User: My target is human group IIF secretory phospholipase A2: SLLNLKAMVEAVTGRSAILSFVGYGCYCGLGGRGQPKDEVDWCCHAHDCCYQELFDQGCHPYVDHYDHTIENNTEIVCSDLNKTECDKQTCMCDKNMVLCLMNQTYREEYRGFLNVYCQGPTPNCSIYEPPPEEVTCSHQSPAPPAPP

My starting minibinder is: MEIKVLKLSLDDEEKILRMEVEDEDGNRYAITVNYAEGPGSVRVTDLGNGDDEVPVEDLNDDMRRLVLAIRMILDKYKDDFEEMKEVFKLLFQQ

A model of the two together, with the target as the first chain:
């Protein structure tokens, strides 16, 4: 749920999820359009795409609760107690986003960035799909593309 | 940087969301929204001093960010009021 995501973001970044990330760049918070502004914004774009896949499968990632733990303030564990595939995948979407955020510069100029100012082509979610070759079985999302 | 949400209420008949908050300095505000009218309907009143309406440009930075977040939720869920209400509860009820 959004409560799970809020808790994960705040534990990992030390920033208020609502005040710092809702409205950051073009994609952080509630999704958007245009070219992502920076590395943080790219993390959020990938997360939006991850959630879109969940919506397409009939999941409800905003409201459905999942179980997770955070070890040493940095290691996120999606629990085997998550009972549905939707809950497991939602937890993984959120985990991958906060791992993406861990090493990125937060830019105050993009906090509260109005969506009307987001321009350029919207990157297609297909950029996060793995190539046709097989992916190893270790848990590893396809890498989000580095910002071009 | 901390804003504490003291109360959240929704009135389905009037289409009103009301949130009472307290900033880090102890100032109290009511944020009211007619969610049938969209993001431009957000109003802030100062509960600590005469219940005067406060223009958004006169709010401190944390309150302006909160208003922005509320406006973005209103816009995202403008066609699904039941999910909008659940999102507000999940994000703002402590």
């Amino acid at each position: 749920s959004l409560l799970n995501l809020k808790a994960m973001v705040e534990a990992v970044t030390g920033r208020s999820a609502i005040l710092s990330f809702v409205g950051y760049g073009c994609y952080c918070g509630l999704g958007g359009r245009g070219q992502p502004k920076d590395e943080v914004d790219w993390c959020c774009h990938a997360h939006d795409c991850c959630y879109q896949e969940l919506f397409d499968q009939g999941c409800h990632p905003y409201v459905d609760h999942y179980d997770h733990t955070i070890e040493n303030n940095t290691e996120i564990v999606c629990s085997d107690l998550n009972k549905t595939e939707c809950d497991k995948q939602t937890c993984m979407c959120d985990k991958n986003m906060v791992l993406c955020l861990m090493n990125q510069t937060y830019r105050e100029e993009y906090r509260g960035f109005l969506n009307v100012y987001c321009q350029g082509p919207t990157p297609n979610c297909s950029i996060y799909e793995p190539p046709p070759e097989e992916v190893t079985c270790s848990h590893q999302s396809p890498a989000p593309p580095a910002p071009p | 940087m901390e804003i504490k949400v003291l109360k959240l209420s929704l009135d389905d008949e009037e289409k009103i969301l009301r949130m009472e908050v307290e900033d880090e300095d102890g100032n109290r505000y009511a944020i009211t929204v007619n969610y049938a009218e969209g993001p431009g309907s957000v109003r802030v009143t100062d509960l600590g001093n005469g219940d005067d309406e406060v223009p958004v440009e006169d709010l401190n930075d944390d309150m302006r960010r909160l208003v922005l977040a509320i406006r973005m939720i209103l816009d995202k869920y403008k066609d699904d009021f039941e999910e909008m209400k659940e999102v507000f509860k999940l994000l703002f009820q402590q």

How does it sit on the target?

Advisor: The prediction cannot place it reliably. Every structure and binding outcome here is computed, and none comes from measurement.

User: What is the verdict on the binder mutations R65D, Y77N and L91E?

Advisor: Detrimental, as predicted. They reverse a charge and remove an aromatic ring in the binder's first helix, and make a hydrophobic position acidic in its second. Neither design docks convincingly, so contacts cannot explain the decline. The start remains the incumbent, our best design so far.

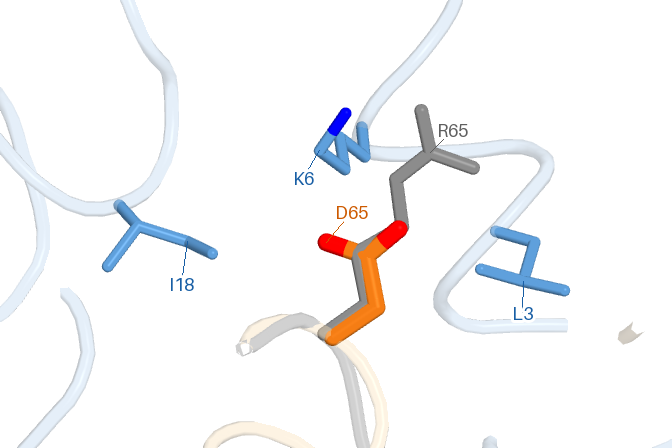
R65D with target Leu3, Lys6 and Ile18, the old binder laid onto the new pose; close-ups show old side chains gray, new ones orange and target residues blue. Each close-up shows one of several predicted models, with close polar atoms joined by dashes; the text counts only contacts that most of the models share.

User: Does predicted binding survive D62M, L68F and K76F intact?

Advisor: Yes, it is about unchanged. The first helix trades two charges for hydrophobic side chains and a leucine for a ring, yet the mutant finds no definite position. The incumbent stays.

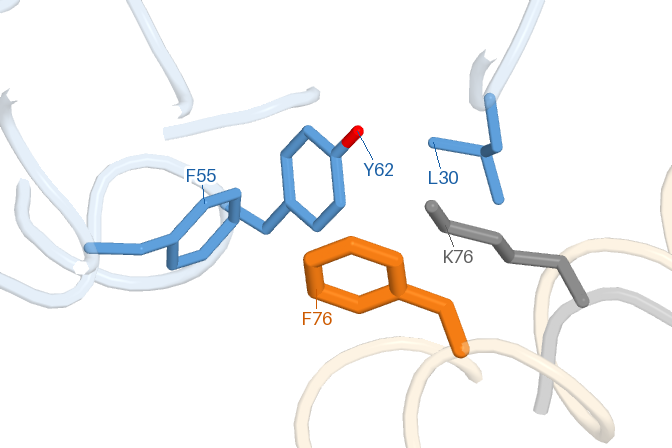
K76F with target Leu30, Phe55 and Tyr62.

User: In what direction, if any, would K76Y and E86K move binding?

Advisor: Predicted binding stays put. An aromatic ring on the first helix and a reversed charge on the second leave the placement uncertain, and neither is kept.

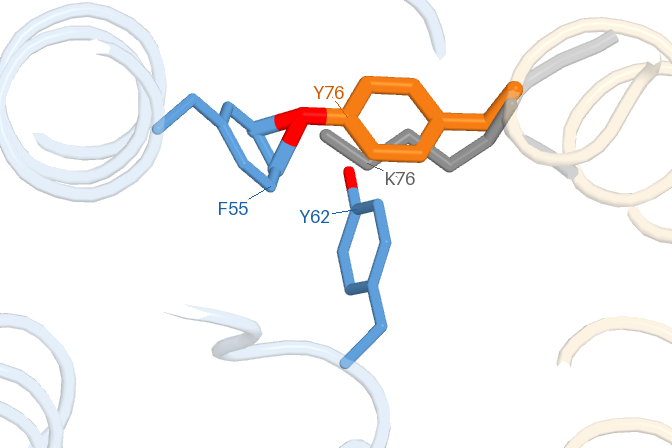
K76Y with target Phe55 and Tyr62, the old binder laid onto the new pose.

User: My colleague thinks the R65Y, L68Y mutant binds more poorly than the incumbent. Is that true?

Advisor: No, modelled binding is comparable. These first-helix tyrosines produce no trustworthy interface to interpret, so the start stands.

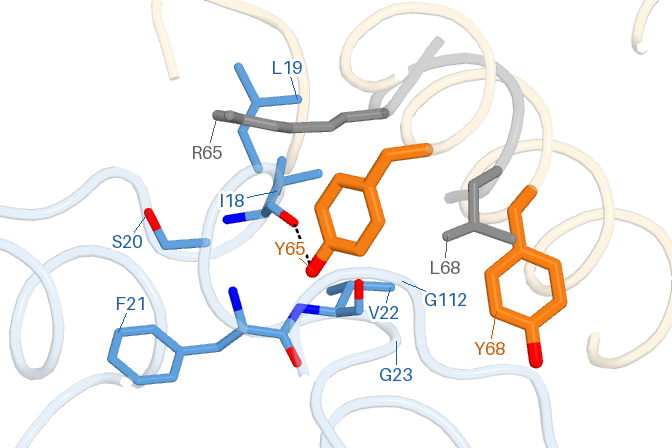
R65Y and L68Y with target Ile18 through Gly23, and Gly112.

User: Do R65Q, K76Y and E83I bring about stronger binding?

Advisor: Yes, far stronger binding is predicted, and this mutant becomes the incumbent. The binder now has a defined position: on its first helix, Gln65 rests against target Arg111 and Tyr76 against target Leu30. Ile83, on its second helix, makes no lasting contact.

Glutamine plausibly avoids repulsion between two arginines, while tyrosine offers the leucine a broad nonpolar face. No single mutation can take the credit, and K76Y brings no gain when paired with E86K.

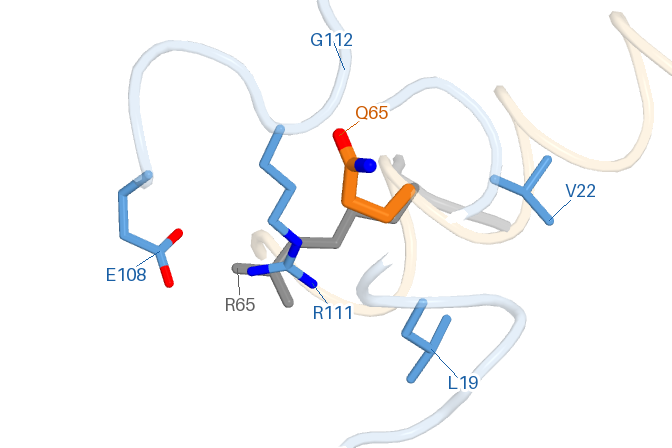
R65Q with target Leu19, Val22, Glu108, Arg111 and Gly112.

User: Your verdict on M1N, A69Y and Q94Y?

Advisor: Severely detrimental in the prediction, which no longer places the binder reliably. In the incumbent, first-helix Ala69 fits against target Val22. At the binder's ends, Met1 has no stable partner and Gln94 only grazes target Leu3 and Lys6. Tyrosine may be too large for the alanine's space, though that change is not isolated. All three are dropped.

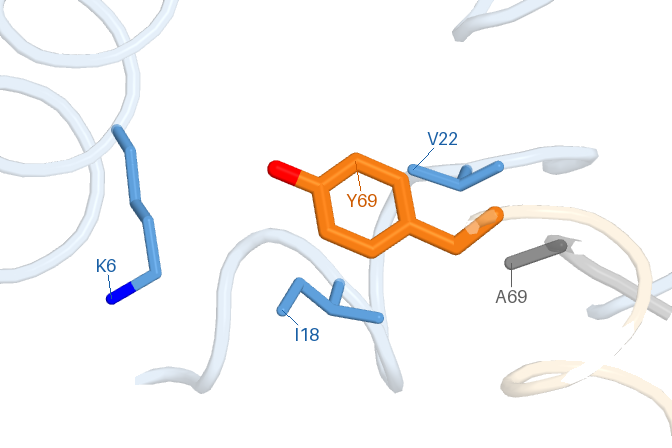
A69Y with target Lys6, Ile18 and Val22.

User: Does binding survive Y76M, Y77F and Q94D intact?

Advisor: Yes, and it is predicted to improve, making this the incumbent. Binder Met76 keeps the tyrosine's contact with target Leu30. Its neighbor Phe77 still meets target Tyr62, but both it and binder Ile73 lose touch with Leu30. Asp94 gives up the binder's faint contacts with target Leu3 and Lys6. These losses do not explain the gain.

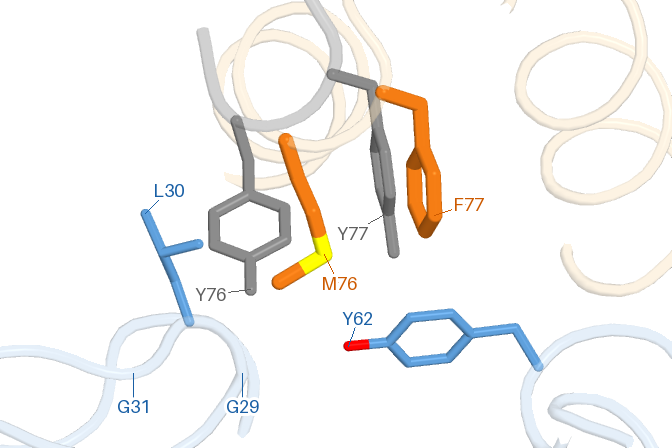
Y76M and Y77F with target Gly29, Leu30, Gly31 and Tyr62.

User: Which way, if any, would D61S and M76Y move binding?

Advisor: Upward, by prediction, and both carry forward. Where binder Met76 meets only target Leu30, Tyr76 lies against Leu30, Gly31 and Tyr62 and hydrogen-bonds to Tyr62. Binder Ile73 and Phe77 also regain Leu30. First-helix Ser61 just brushes target Arg111, as the aspartate does.

A ring with a polar group seems to suit this target loop surface, at least with Phe77 beside it, but D61S may contribute too.

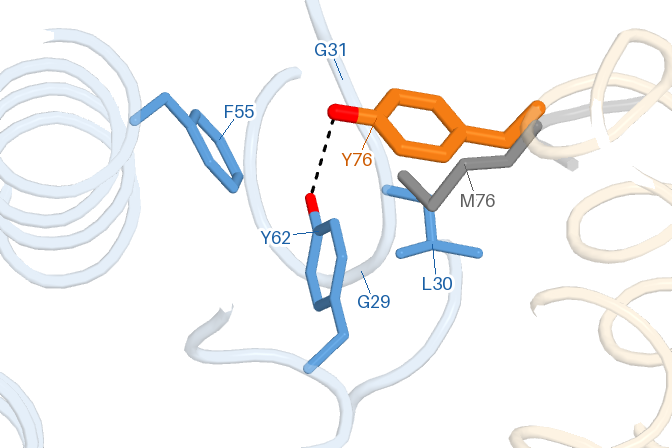
M76Y with target Gly29, Leu30, Gly31, Phe55 and Tyr62.

User: My colleague expects the P39H, Q65R, Y76K mutant to bind more poorly than the incumbent. Your opinion?

Advisor: The prediction agrees, by a wide margin, so the incumbent stays. Binder Gln65 touches target Leu19 and Arg111. Arg65 loses Leu19 and, despite a hydrogen bond to Arg111's backbone, brings two positive charges together. Binder Lys76 still reaches target Leu30 and Tyr62 but loses Gly31 and the hydrogen bond. Either change could be costly, while His39, in a binder loop, makes no steady contact.

Binder Ile3 and Asp62 also leave target Leu19, and binder Leu90 leaves target Leu3. A new salt bridge from binder Asp94 to target Lys6 apparently cannot compensate.

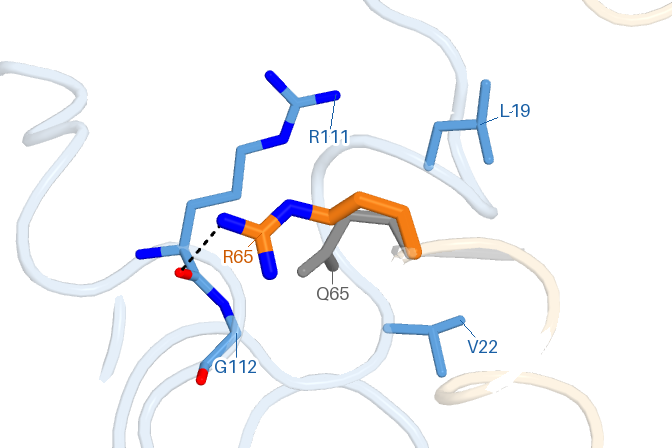
Q65R with target Leu19, Val22, Arg111 and Gly112.

User: Do L66Y, I73M and Y76W give stronger binding than the incumbent's?

Advisor: No, computed binding weakens, and none is kept. Along the first helix, Tyr66 presses on target Ile18 and Leu19, which leucine only skims. Met73 retains target Leu30, and Trp76 preserves the tyrosine's contacts, hydrogen bond included. Binder Gln65 even gains hydrogen bonds to the backbone of target Val22 and Gly112.

However, binder Asp62 loses target Leu19, and binder Phe77 loses target Leu30. Added bulk may disturb the fit, but the contacts give no clear explanation.

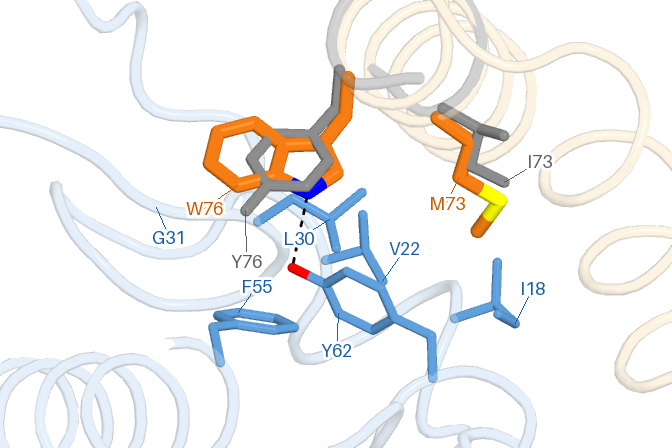
Y76W and I73M with target Ile18, Val22, Leu30, Gly31, Phe55 and Tyr62.

User: Verdict on V33A and E86K?

Advisor: Neutral, as modelled, so the incumbent holds. Binder position 33, in the third strand, has no persistent target contact either way. Second-helix position 86 leans on target Val63 with either charge, suggesting that the side chain's carbon stretch does the packing.

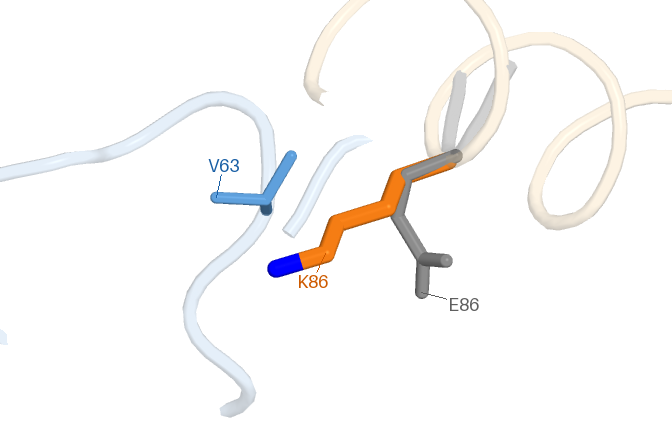
E86K with target Val63.

User: Does binding come through P55V and Q65V intact?

Advisor: Yes, intact in the prediction, though neither is adopted. Binder loop position 55 stays out of the interface, and Val65 meets target Leu19 and Arg111 as glutamine does, so the amide seems dispensable. Elsewhere, binder Asp94 pairs with target Lys6, while binder Asp62 and Tyr76 lose target Leu19 and Gly31, respectively.

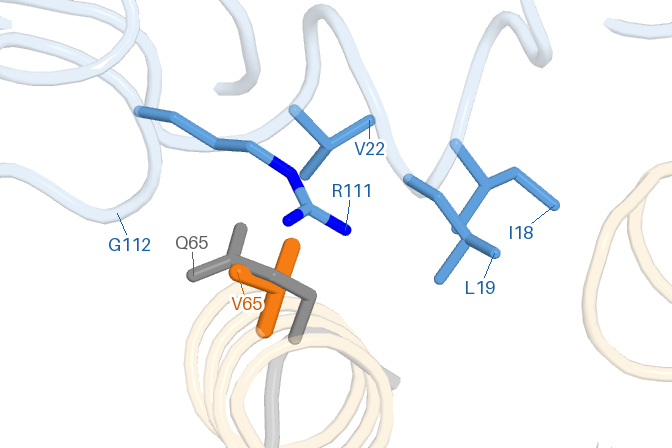
Q65V with target Ile18, Leu19, Val22, Arg111 and Gly112.

User: In what direction, if any, would L10F and Y76H move binding?

Advisor: No direction; expected binding stays level, and the incumbent remains. Binder His76 keeps target Leu30 and the hydrogen bond to target Tyr62, while losing the packing against Gly31 and Tyr62. A smaller polar ring may therefore suffice. Position 10, in the binder's first strand, engages the target with neither side chain.

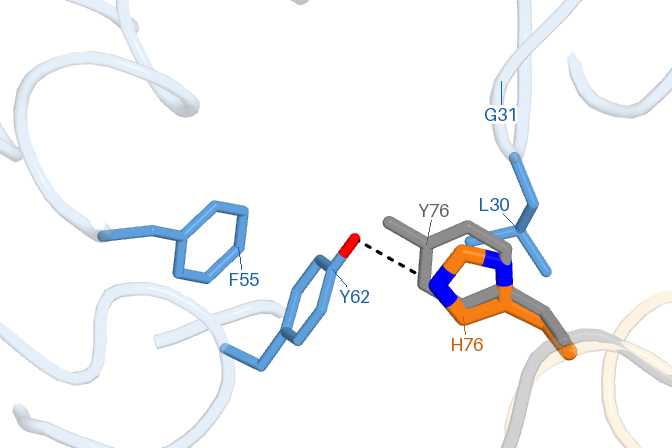
Y76H with target Leu30, Gly31, Phe55 and Tyr62.

User: Is it true, as my colleague thinks, that the D52E, Q65N, E86K mutant binds more poorly?

Advisor: Yes, it is predicted to, and it is set aside. Binder Asn65 still touches target Arg111 but swaps packing against target Leu19 for a hydrogen bond to its backbone. Binder Tyr76 also loses target Gly31. In the binder's loop, Glu52 has no regular target partner, and its Lys86 keeps target Val63. Asparagine may cover Leu19 less well than glutamine or valine, though the accompanying mutations leave that uncertain.

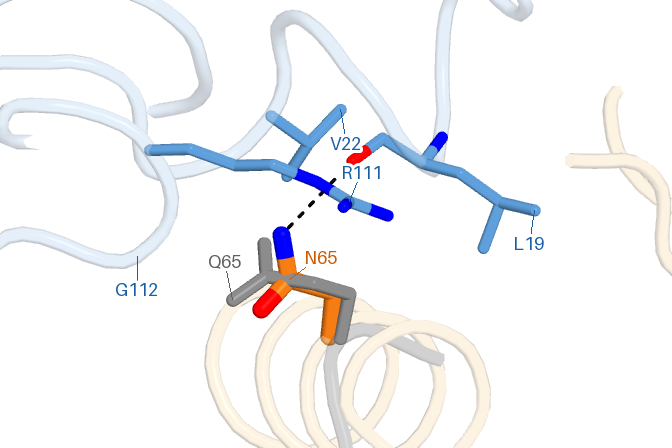
Q65N with target Leu19, Val22, Arg111 and Gly112.

User: Do I3S, Q65D and M72T bring about stronger binding?

Advisor: No, predicted binding weakens sharply, and the mutant has no dependable placement. In the incumbent, which stays, loop residue Ile3 and Gln65 both cover target Leu19, and first-helix Met72 lies across target Val22 and Gly23. Shorter, more polar side chains probably serve this hydrophobic patch poorly. Any attraction between the aspartate and target Arg111 fails to rescue the combination.

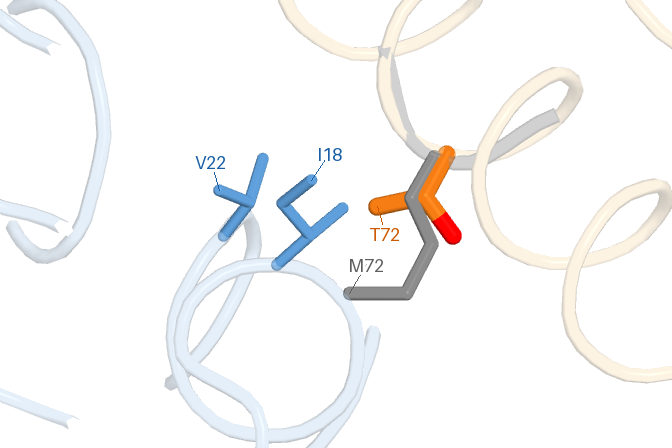
M72T with target Ile18 and Val22, the old binder laid onto the new pose.

User: What is the verdict on L66F, A69V and Y76V?

Advisor: Strongly detrimental by prediction, with the docking again unresolved, so none is kept. Phenylalanine adds bulk where binder Leu66 grazes target Ile18 and Leu19. Valine enlarges binder Ala69 opposite target Val22, and at position 76 removes the ring that meets target Leu30, Gly31 and Tyr62. Crowding, lost packing and valine's modest helix propensity could all contribute.

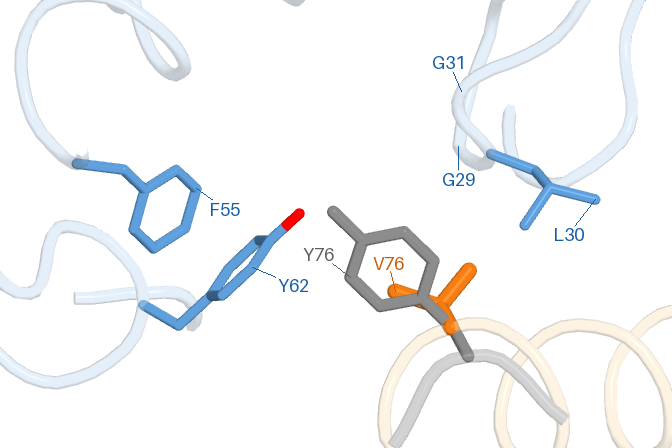
Y76V with target Gly29, Leu30, Gly31, Phe55 and Tyr62.

User: Which design is best overall?

Advisor: The incumbent carrying D61S, R65Q, K76Y, Y77F, E83I and Q94D, which is predicted to bind far better than the start, with a well-defined interface. Its sequence is: MEIKVLKLSLDDEEKILRMEVEDEDGNRYAITVNYAEGPGSVRVTDLGNGDDEVPVEDLNSDMRQLVLAIRMILDYFKDDFEIMKEVFKLLFQD

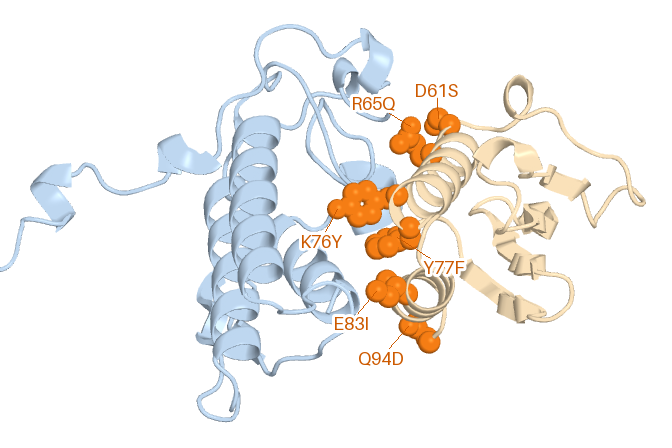
The final complex, target pale blue and binder pale orange, with side chains that differ from the start as orange spheres.

User: What does this target want from a binder?

Advisor: The predictions favor a largely hydrophobic face built on two helices. On the first, Ala69 and Met72 cover target Val22, while Ile73, Tyr76 and Phe77 gather around target Leu30, both rings also meeting target Tyr62. Binder Asp62 forms a salt bridge with target Arg111 and joins Met1, Ile3 and Gln65 around target Leu19. On the second helix, Glu86, Val87, Leu90, Leu91 and Phe92 together cover target Leu2, Leu3, Lys6, Ile18 and Val63.

At binder position 65, they favor an uncharged side chain that packs against both Leu19 and Arg111, such as glutamine or valine. At 76, they favor a hydrogen-bonding ring, tyrosine or histidine. They lean against charge or asparagine at 65, lysine or valine at 76, extra bulk at 66 and 69, and small polar residues at 3 and 72. Each preference is an inference, because every mutant combines several changes.